The starting design is a 63-residue minibinder that lays its second strand along a strand of the target, a GST C-terminal domain-containing protein from Oomycota.

Target sequence: MSVSLDQSADAEFLRFVGRFCGVNLGSAATGRLRVRLGKSTELYEASTIAKYLARFADREHELLGQSPFERAQVAMWIDFARGIQRCPPSASSSHWQVLETSLQQKTYLAANRVTLADAALFWTLHAAVRGFTPAQRDQFSNLVRWFDQVQHTVGVRGFRNVDVIDLQHKPIAFTA

Starting design: MIKVKKMLIEYSNPEEEVIFFLDDLKGKEFKSEEELREFAKEYIKENGYDPDKGFEVQYLVLN

Here is the predicted structure of the unmutated complex.
């Protein structure tokens, strides 16, 4: 038995996370993606596979947390991101405010370095941040600063369907 | 000699896409990338798939 993911949301999230971790998951020919973890054939939720990708890349401590506190923070933020992904786009401003408050005196969400927490929330929020008005950019300035920092991270920059956004004015055009 | 710690096999064709994660090869040694690819073919066959439909391999070396 293999893990089958839905065609658009979970598979694309995992392809992004793979790129971020340095594990290239190729494009689906049909949109149905099956994952086999070693010899195990189990049903896995997408966040479980995302965390596995960090472990597979030998980047577990870096990307999932070194201390118990960091590990708890990374896990909490991934769960937060997954909750948003399952309920688009109706509760957006309350979620943005949680992040805005949390990022008040932090560069990254869970540690003093980029982790899977940042990658998961970046993927989840990129469309919303792209659509922010100047007033929203002022209101959520910590979130915008964080987003700008993360979008220039190796593994994030240049992923298909996510181009670097000029957060002072206009989005950058795609290369085909 | 290539000492392989981990291997990813991406089996992809118009009918399906399956990704196999071999996460503990314990430094299994291969004389060449060709030998590594033959190992992946056998792994695909053993799991009930047809490697002639297409696959790609990535691997992480052990020091």
């Amino acid at each position: 038995m293999s893990v089958s993911l839905d065609q658009s949301a979970d598979a694309e999230f995992l392809r992004f996370v793979g790129r971020f971790c340095g594990v290239n998951l190729g494009s689906a020919a049909t949109g149905r993606l099956r994952v086999r973890l070693g010899k195990s054939t189990e049903l896995y939720e997408a966040s479980t596979i995302a965390k596995y990708l960090a472990r597979f890349a030998d980047r577990e401590h870096e990307l999932l947390g070194q201390s118990p506190f960091e590990r708890a923070q990374v896990a909490m933020w991934i769960d937060f991101a997954r909750g948003i992904q399952r309920c688009p786009p109706s509760a957006s401003s309350s979620h943005w405010q949680v992040l805005e408050t949390s990022l008040q005196q932090k560069t990254y969400l869970a540690a003093n370095r980029v982790t899977l927490a940042d990658a998961a929330l970046f993927w989840t929020l990129h469309a919303a941040v792209r659509g922010f008005t100047p007033a929203q950019r002022d209101q959520f300035s910590n979130l915008v600063r964080w987003f700008d920092q993360v979008q220039h991270t190796v593994g994030v920059r240049g992923f298909r369907n996510v181009d670097v956004i000029d957060l002072q004015h206009k989005p950058i055009a795609f290369t085909a | 000699m290539i000492k392989v710690k981990k291997m990813l096999i991406e089996y992809s064709n118009p009918e399906e896409e399956v990704i196999f994660f071999l996460d503990d090869l314990k430094g299994k040694e291969f004389k060449s990338e060709e030998e590594l690819r033959e190992f992946a073919k056998e792994y695909i066959k053993e799991n009930g798939y047809d490697p002639d439909k297409g696959f790609e391999v990535q691997y992480l070396v052990l020091n």

Binder residues E17, I19 and F21 pair backbone to backbone with the target's R34, R36 and G38. The side chains of I19 and F21 lie on a hydrophobic patch that includes the target's L25, L33, V35, Y52 and L53, while the binder's first strand reaches target F56 and D58. All structures and outcomes here come from structure prediction, and no binding has been measured. Each step alters the binder and is compared with the running best, initially the starting design.

The predicted outcome of I19Q for engagement of the target is a loss. I19 rests against target L25 and L33 in the middle of the paired strand, and with glutamine there the model finds no reliable placement for the binder. A polar amide probably suits this greasy surface poorly.

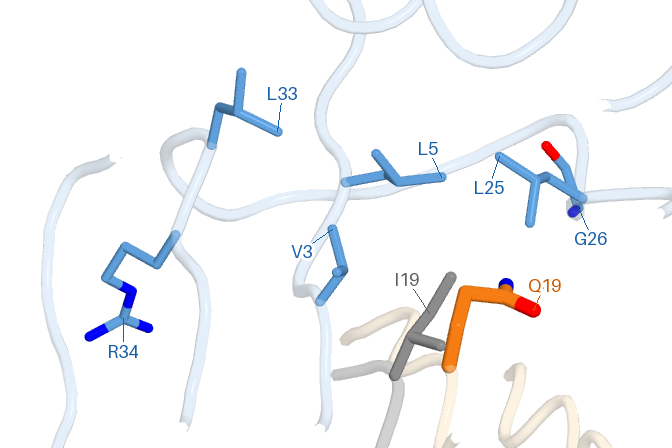
I19Q beside target L25, L33 and R34, with the old side chain in gray, the new one in orange and the target's residues in blue. Dashes in these pictures mark polar contacts in a single prediction; the text counts only contacts that most of the models share.

Following E16Y, the modelled complex is about as stable as before. The glutamate's salt bridge with target R34 gives way to a tyrosine lying against target R32 and R34. Aromatic rings can sit well on arginine side chains, so this may be an even trade. The starting design stays.

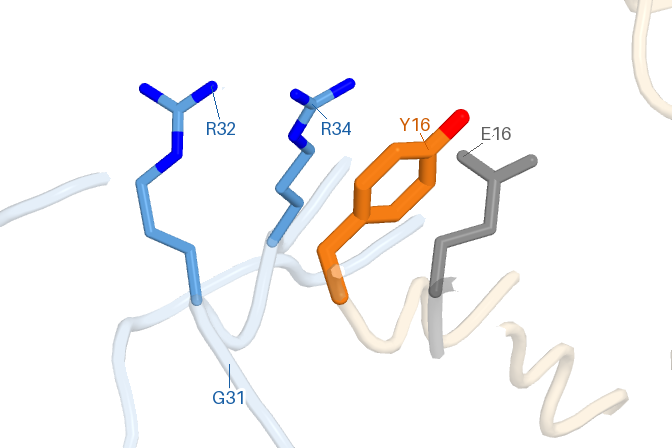
E16Y with target G31, R32 and R34.

Binding after K6Y+P14D+E15Y is predicted to be far weaker, and the binder's position becomes uncertain. The loop residues P14 and E15 only graze the target, whereas K6 forms a salt bridge with target D58 and hydrogen bonds to the backbone of target R55 and F56. Losing the lysine is a plausible cause, though removing a proline could also disturb the loop.

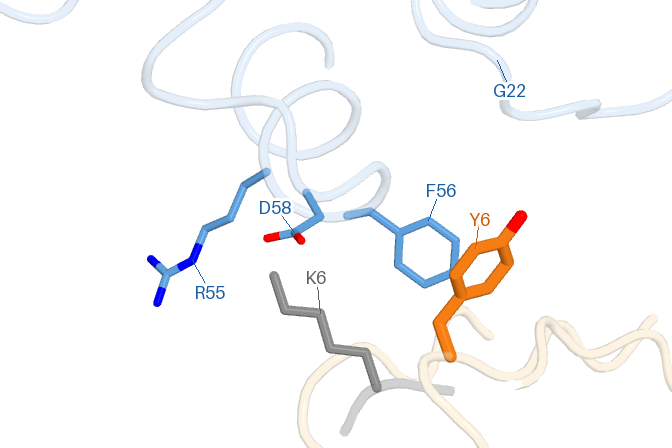
K6Y with target R55, F56 and D58.

For K6F+E17D+D23S, the computed outcome is a large loss, again with no dependable model of the complex. Phenylalanine removes the charge at position 6, aspartate shortens the side chain that pairs with target R15, and serine replaces an aspartate that hydrogen bonds to target Y52. Any of these could contribute.

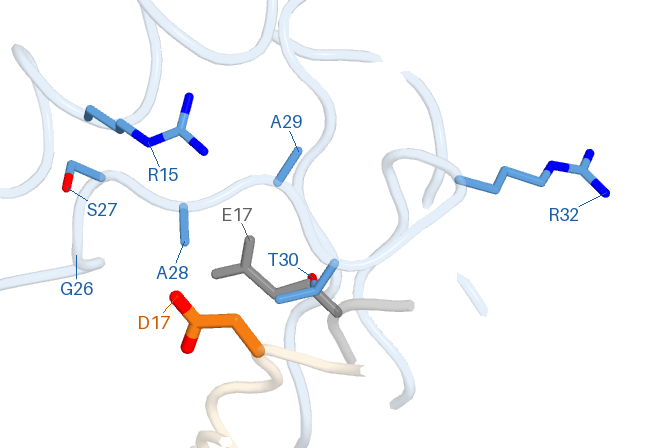
E17D with target R15, A28 and R32.

Following S12M+N13W+P14H, the complex is predicted to be less stable, and its geometry is unresolved. The original residues, at the end of the first strand and in the turn after it, make only glancing contact around target A29. Those contacts do not explain the loss, although bulkier side chains might upset the turn.

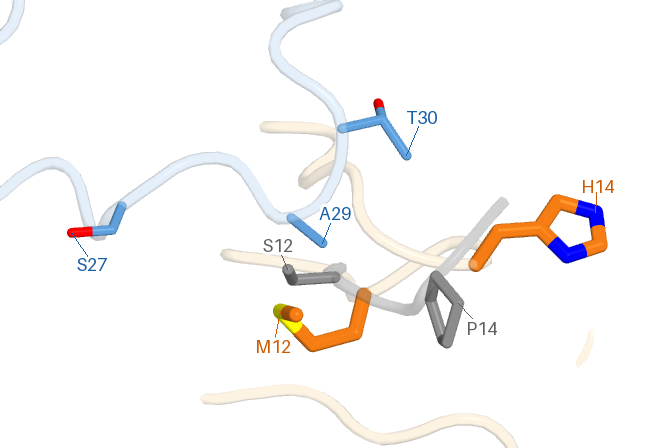
S12M and P14H laid onto the earlier design's pose, near target S27, A29 and T30.

Binding after E17Q+L36I+N47E is predicted to be stronger, and this design becomes the running best. Position 17 gives up its salt bridge with target R15 and hydrogen bonds to target S4 and L5. The binder shifts so that its second strand pairs with the target's N-terminal segment, I19 with target V3 and F21 with target M1, while I19 loses target L33 and R34. In the binder's helix, position 47 loses its hydrogen bond to target R36, and position 36 has no consistent contact before or after. With the whole interface rearranged, no single change can take the credit.

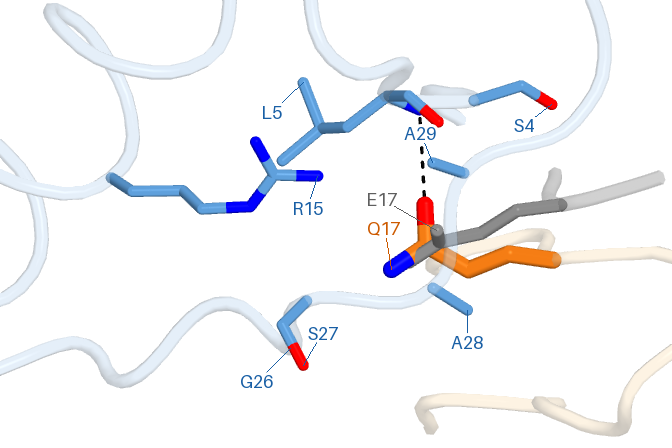
E17Q with target S4, L5, R15 and A28.

The modelled outcome of F21L for engagement of the target is a loss. In this pose the phenylalanine touches target M1, V3, Y52, L53 and F56. Leucine keeps the backbone pairing and its contact with target M1 and F56, but no longer reaches the others. It appears too small to fill the site as the ring does.

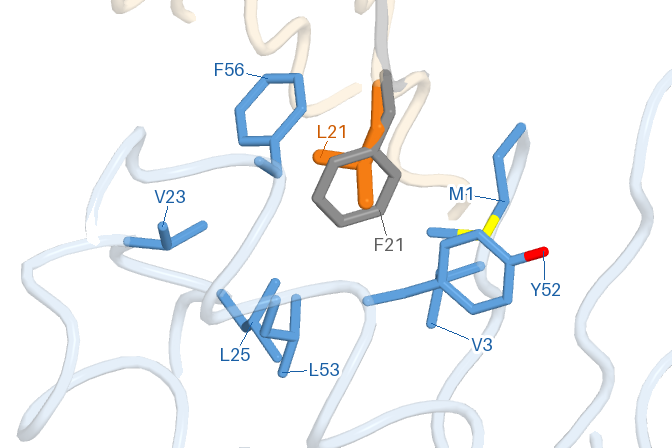
F21L among target M1, V3, Y52, L53 and F56.

Following E10H+E15A+L22E, the computed complex is less stable. Histidine swaps the glutamate's hydrogen bond to the backbone of target G26 for one to target N24, and leans on target L25. Positions 15 and 22 remain marginal to the interface. Elsewhere, binder Q17 lets go of target L5 and binder Q58 of target N24, so the cost may be spread across the site.

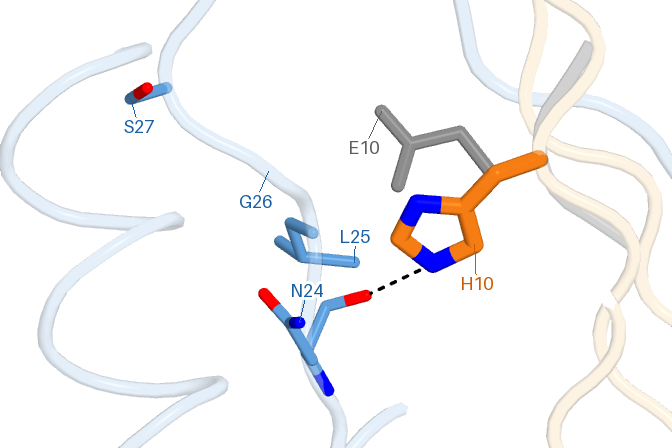
E10H along target N24, L25, G26 and S27.

Binding after L8S+E16Q+F20G is expected to be far weaker, with no trustworthy placement of the binder. Serine removes the leucine that covers target F56, and glycine removes the ring that touches target S2, while E16 has little contact to lose. Reduced hydrophobic contact and a flexible glycine within the pairing strand are both likely liabilities.

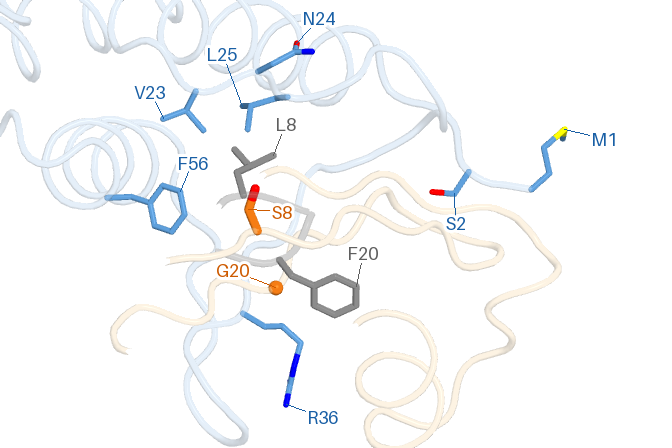
L8S and F20G with target S2, L25, R36 and F56.

The predicted outcome of L60R is a large improvement, making this the running best. On the binder's fourth strand, the leucine touches target D58, whereas the arginine lies against target F56 and hydrogen bonds to its backbone. Arginine may suit this helix end by offering a long nonpolar stem and a hydrogen-bonding tip. The binder also shifts again: Q17 leaves target S4 for target R15 and L33, E10 gains target L25, and the second strand is back alongside target R34 and R36. Some of the gain may come from that repositioning.

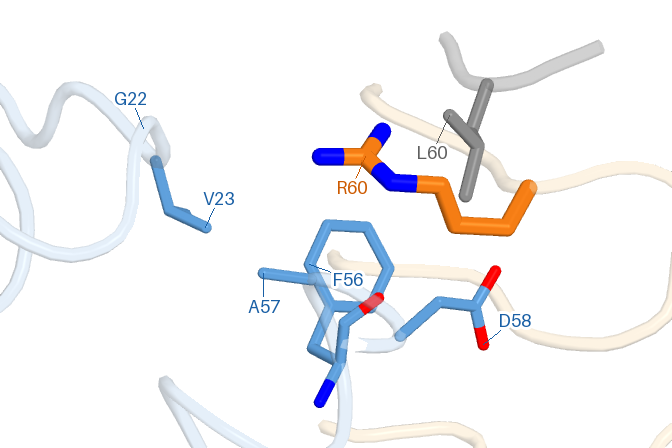
L60R with target F56, A57 and D58.

Following E10Y+F20Q+R60L, the modelled complex is about equally stable, so the running best stands. The restored leucine hardly reaches target F56. However, Y10 lies on target G26 and hydrogen bonds to the backbone of target S27, and Q20 adds hydrogen bonds to target R36 and G38. These gains may offset the lost arginine, which is evidently dispensable in this combination.

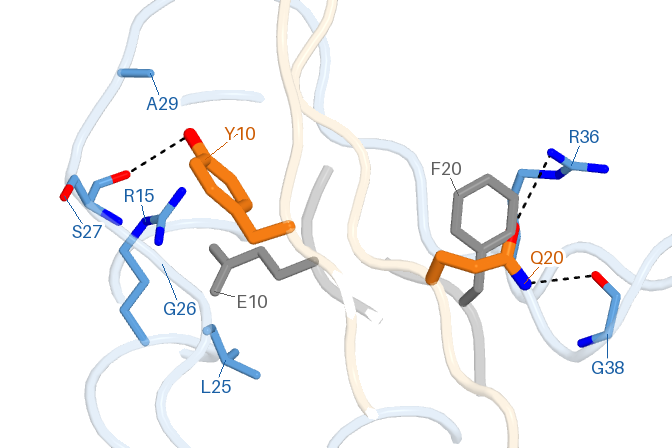
E10Y and F20Q with target G26, S27, R36 and G38.

Binding after K5D is predicted to be about the same, and the change is not kept. A salt bridge with target D58 becomes a close approach of like charges, while binder E16 picks up salt bridges with target R32 and R34. Either these compensate, or the pairing at position 5 contributes little.

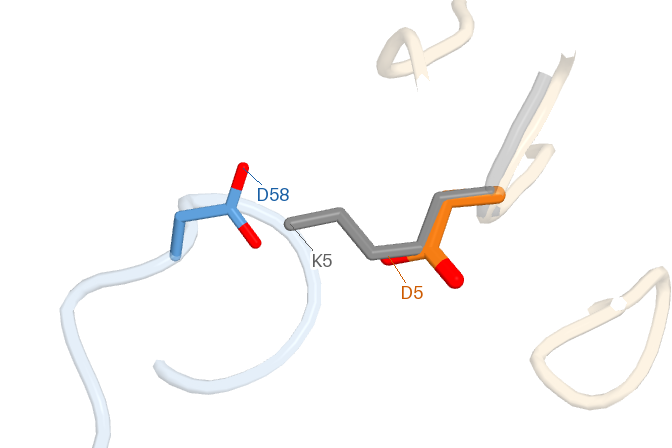
K5D next to target D58.

For S12F, the computed engagement of the target is essentially unchanged. Serine only brushes target S27 and A28, and phenylalanine settles against target G26. Binder E16 also gains a salt bridge with target R34, but the added contact brings no clear benefit, and S12 stays.

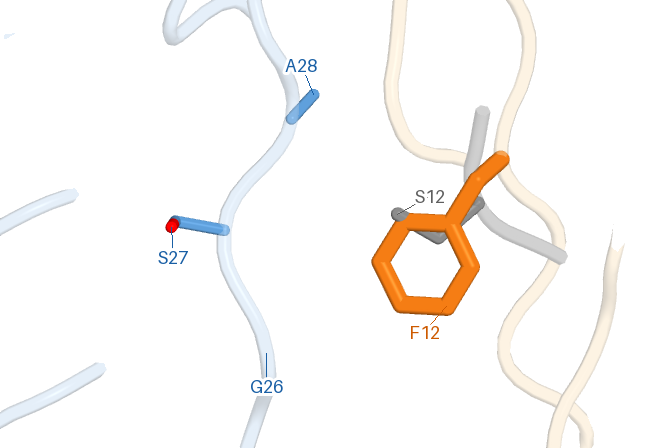
S12F with target G26, S27 and A28.

Following P14L, the complex is predicted to be about as stable. Proline and leucine alike merely skim target A29 and T30, consistent with a loop position at the fringe of the interface. The running best keeps its proline.

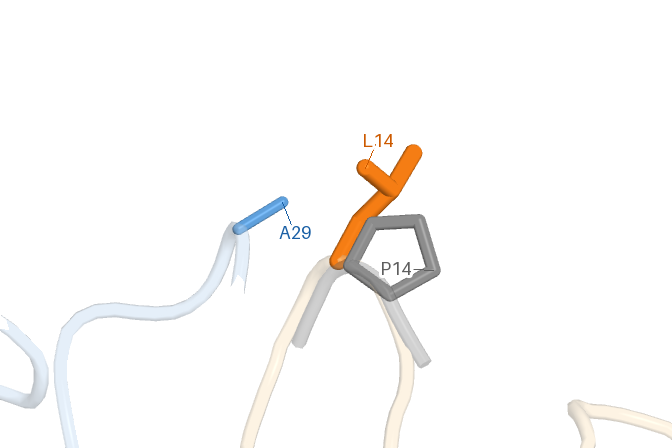
P14L near target A29.

Binding after E10F+E15D+I19V is predicted to be far weaker. Valine keeps the backbone pairing and the contact with target L25, but falls short of target L33 and V35. F10 lies on the target's loop without the glutamate's hydrogen bond to G26, and binder R60 loses its bond to target F56, although D15 gains a backbone bond with target R32. The smaller side chain at 19 is a reasonable suspect given the result for I19Q, but it is not isolated here.

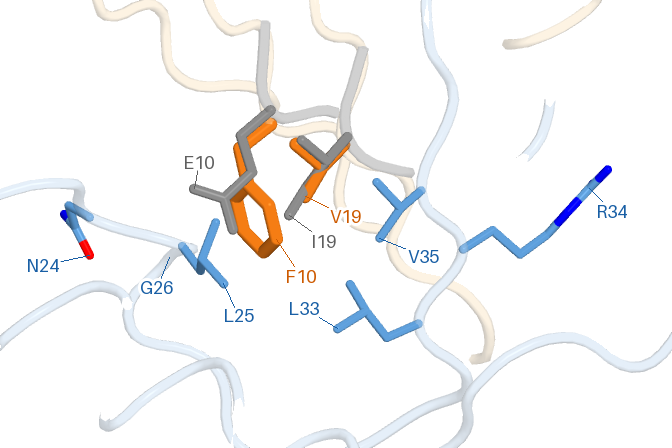
I19V and E10F with target L25, G26, L33 and V35.

The modelled outcome of F20L is no real change, and F20 is retained. Leucine largely loses the ring's contact with target R36, but binder V18 and Y49 take up contact with that arginine. Position 20 faces away from the hydrophobic patch, which may explain why it is more forgiving than its neighbors.

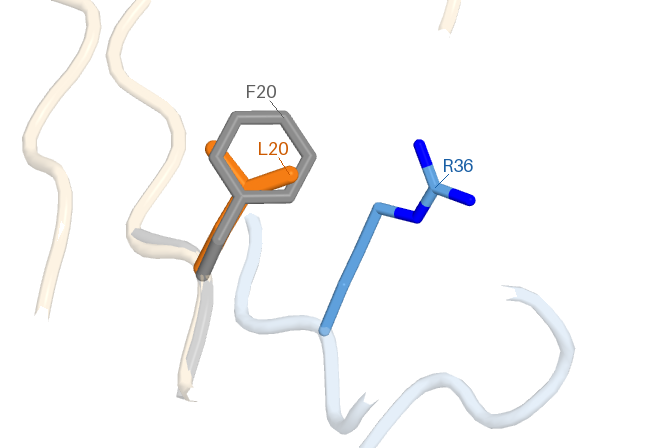
F20L beside target R36.

Following M7H+N13Q+Q17R, the complex is predicted to be far less stable, and the model cannot place the binder with confidence. M7 and N13 are peripheral, but Q17 hydrogen bonds to target R15 and G26 and rests on target L33. An arginine there would bring positive charge close to target R15, a plausible though unproven cause.

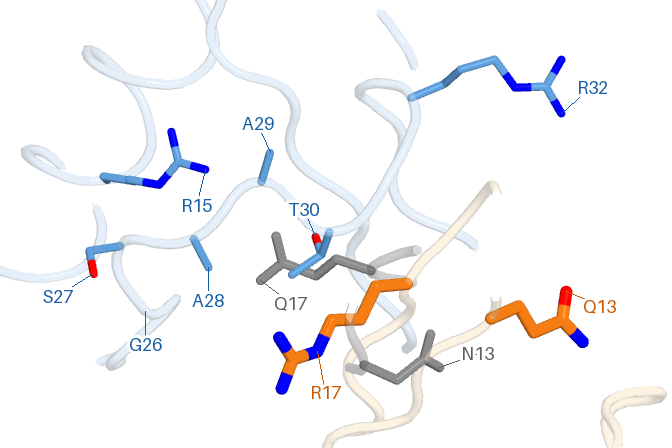
Q17R and N13Q with target R15, G26, A28 and A29.

The best design overall carries E17Q+L36I+N47E+L60R. Its interface is modelled with confidence, and it is predicted to bind far better than the starting design.

Final design: MIKVKKMLIEYSNPEEQVIFFLDDLKGKEFKSEEEIREFAKEYIKEEGYDPDKGFEVQYRVLN

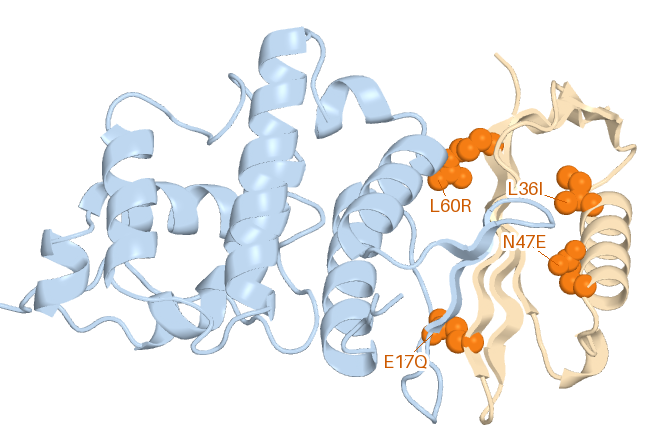
The final complex, with the target in pale blue, the binder in pale orange and the side chains that differ from the start as orange spheres.

The predictions favor a binder that pairs a strand with the target's R34 to G38 and fills the adjacent hydrophobic patch. That means isoleucine at binder position 19, against target L25, L33 and V35, and phenylalanine at 21, against target V35, L37, Y52 and L53. Single changes support these choices most directly, along with arginine at 60 against target F56. Evidence from combined changes also favors keeping L8 on target F56, K6 by target D58 and glutamine at 17 near target R15. At the rim of the final model, binder E46 and E47 form salt bridges with target K39 and R36.

Binder positions 5, 12, 14, 16 and 20 each accept a substitution with little predicted effect. The models argue against polar or smaller side chains at 19 and a smaller one at 21. Less certainly, they disfavor aromatics at 6, serine at 8, aspartate or arginine at 17, glycine at 20, and making the whole turn from 12 to 14 bulkier at once.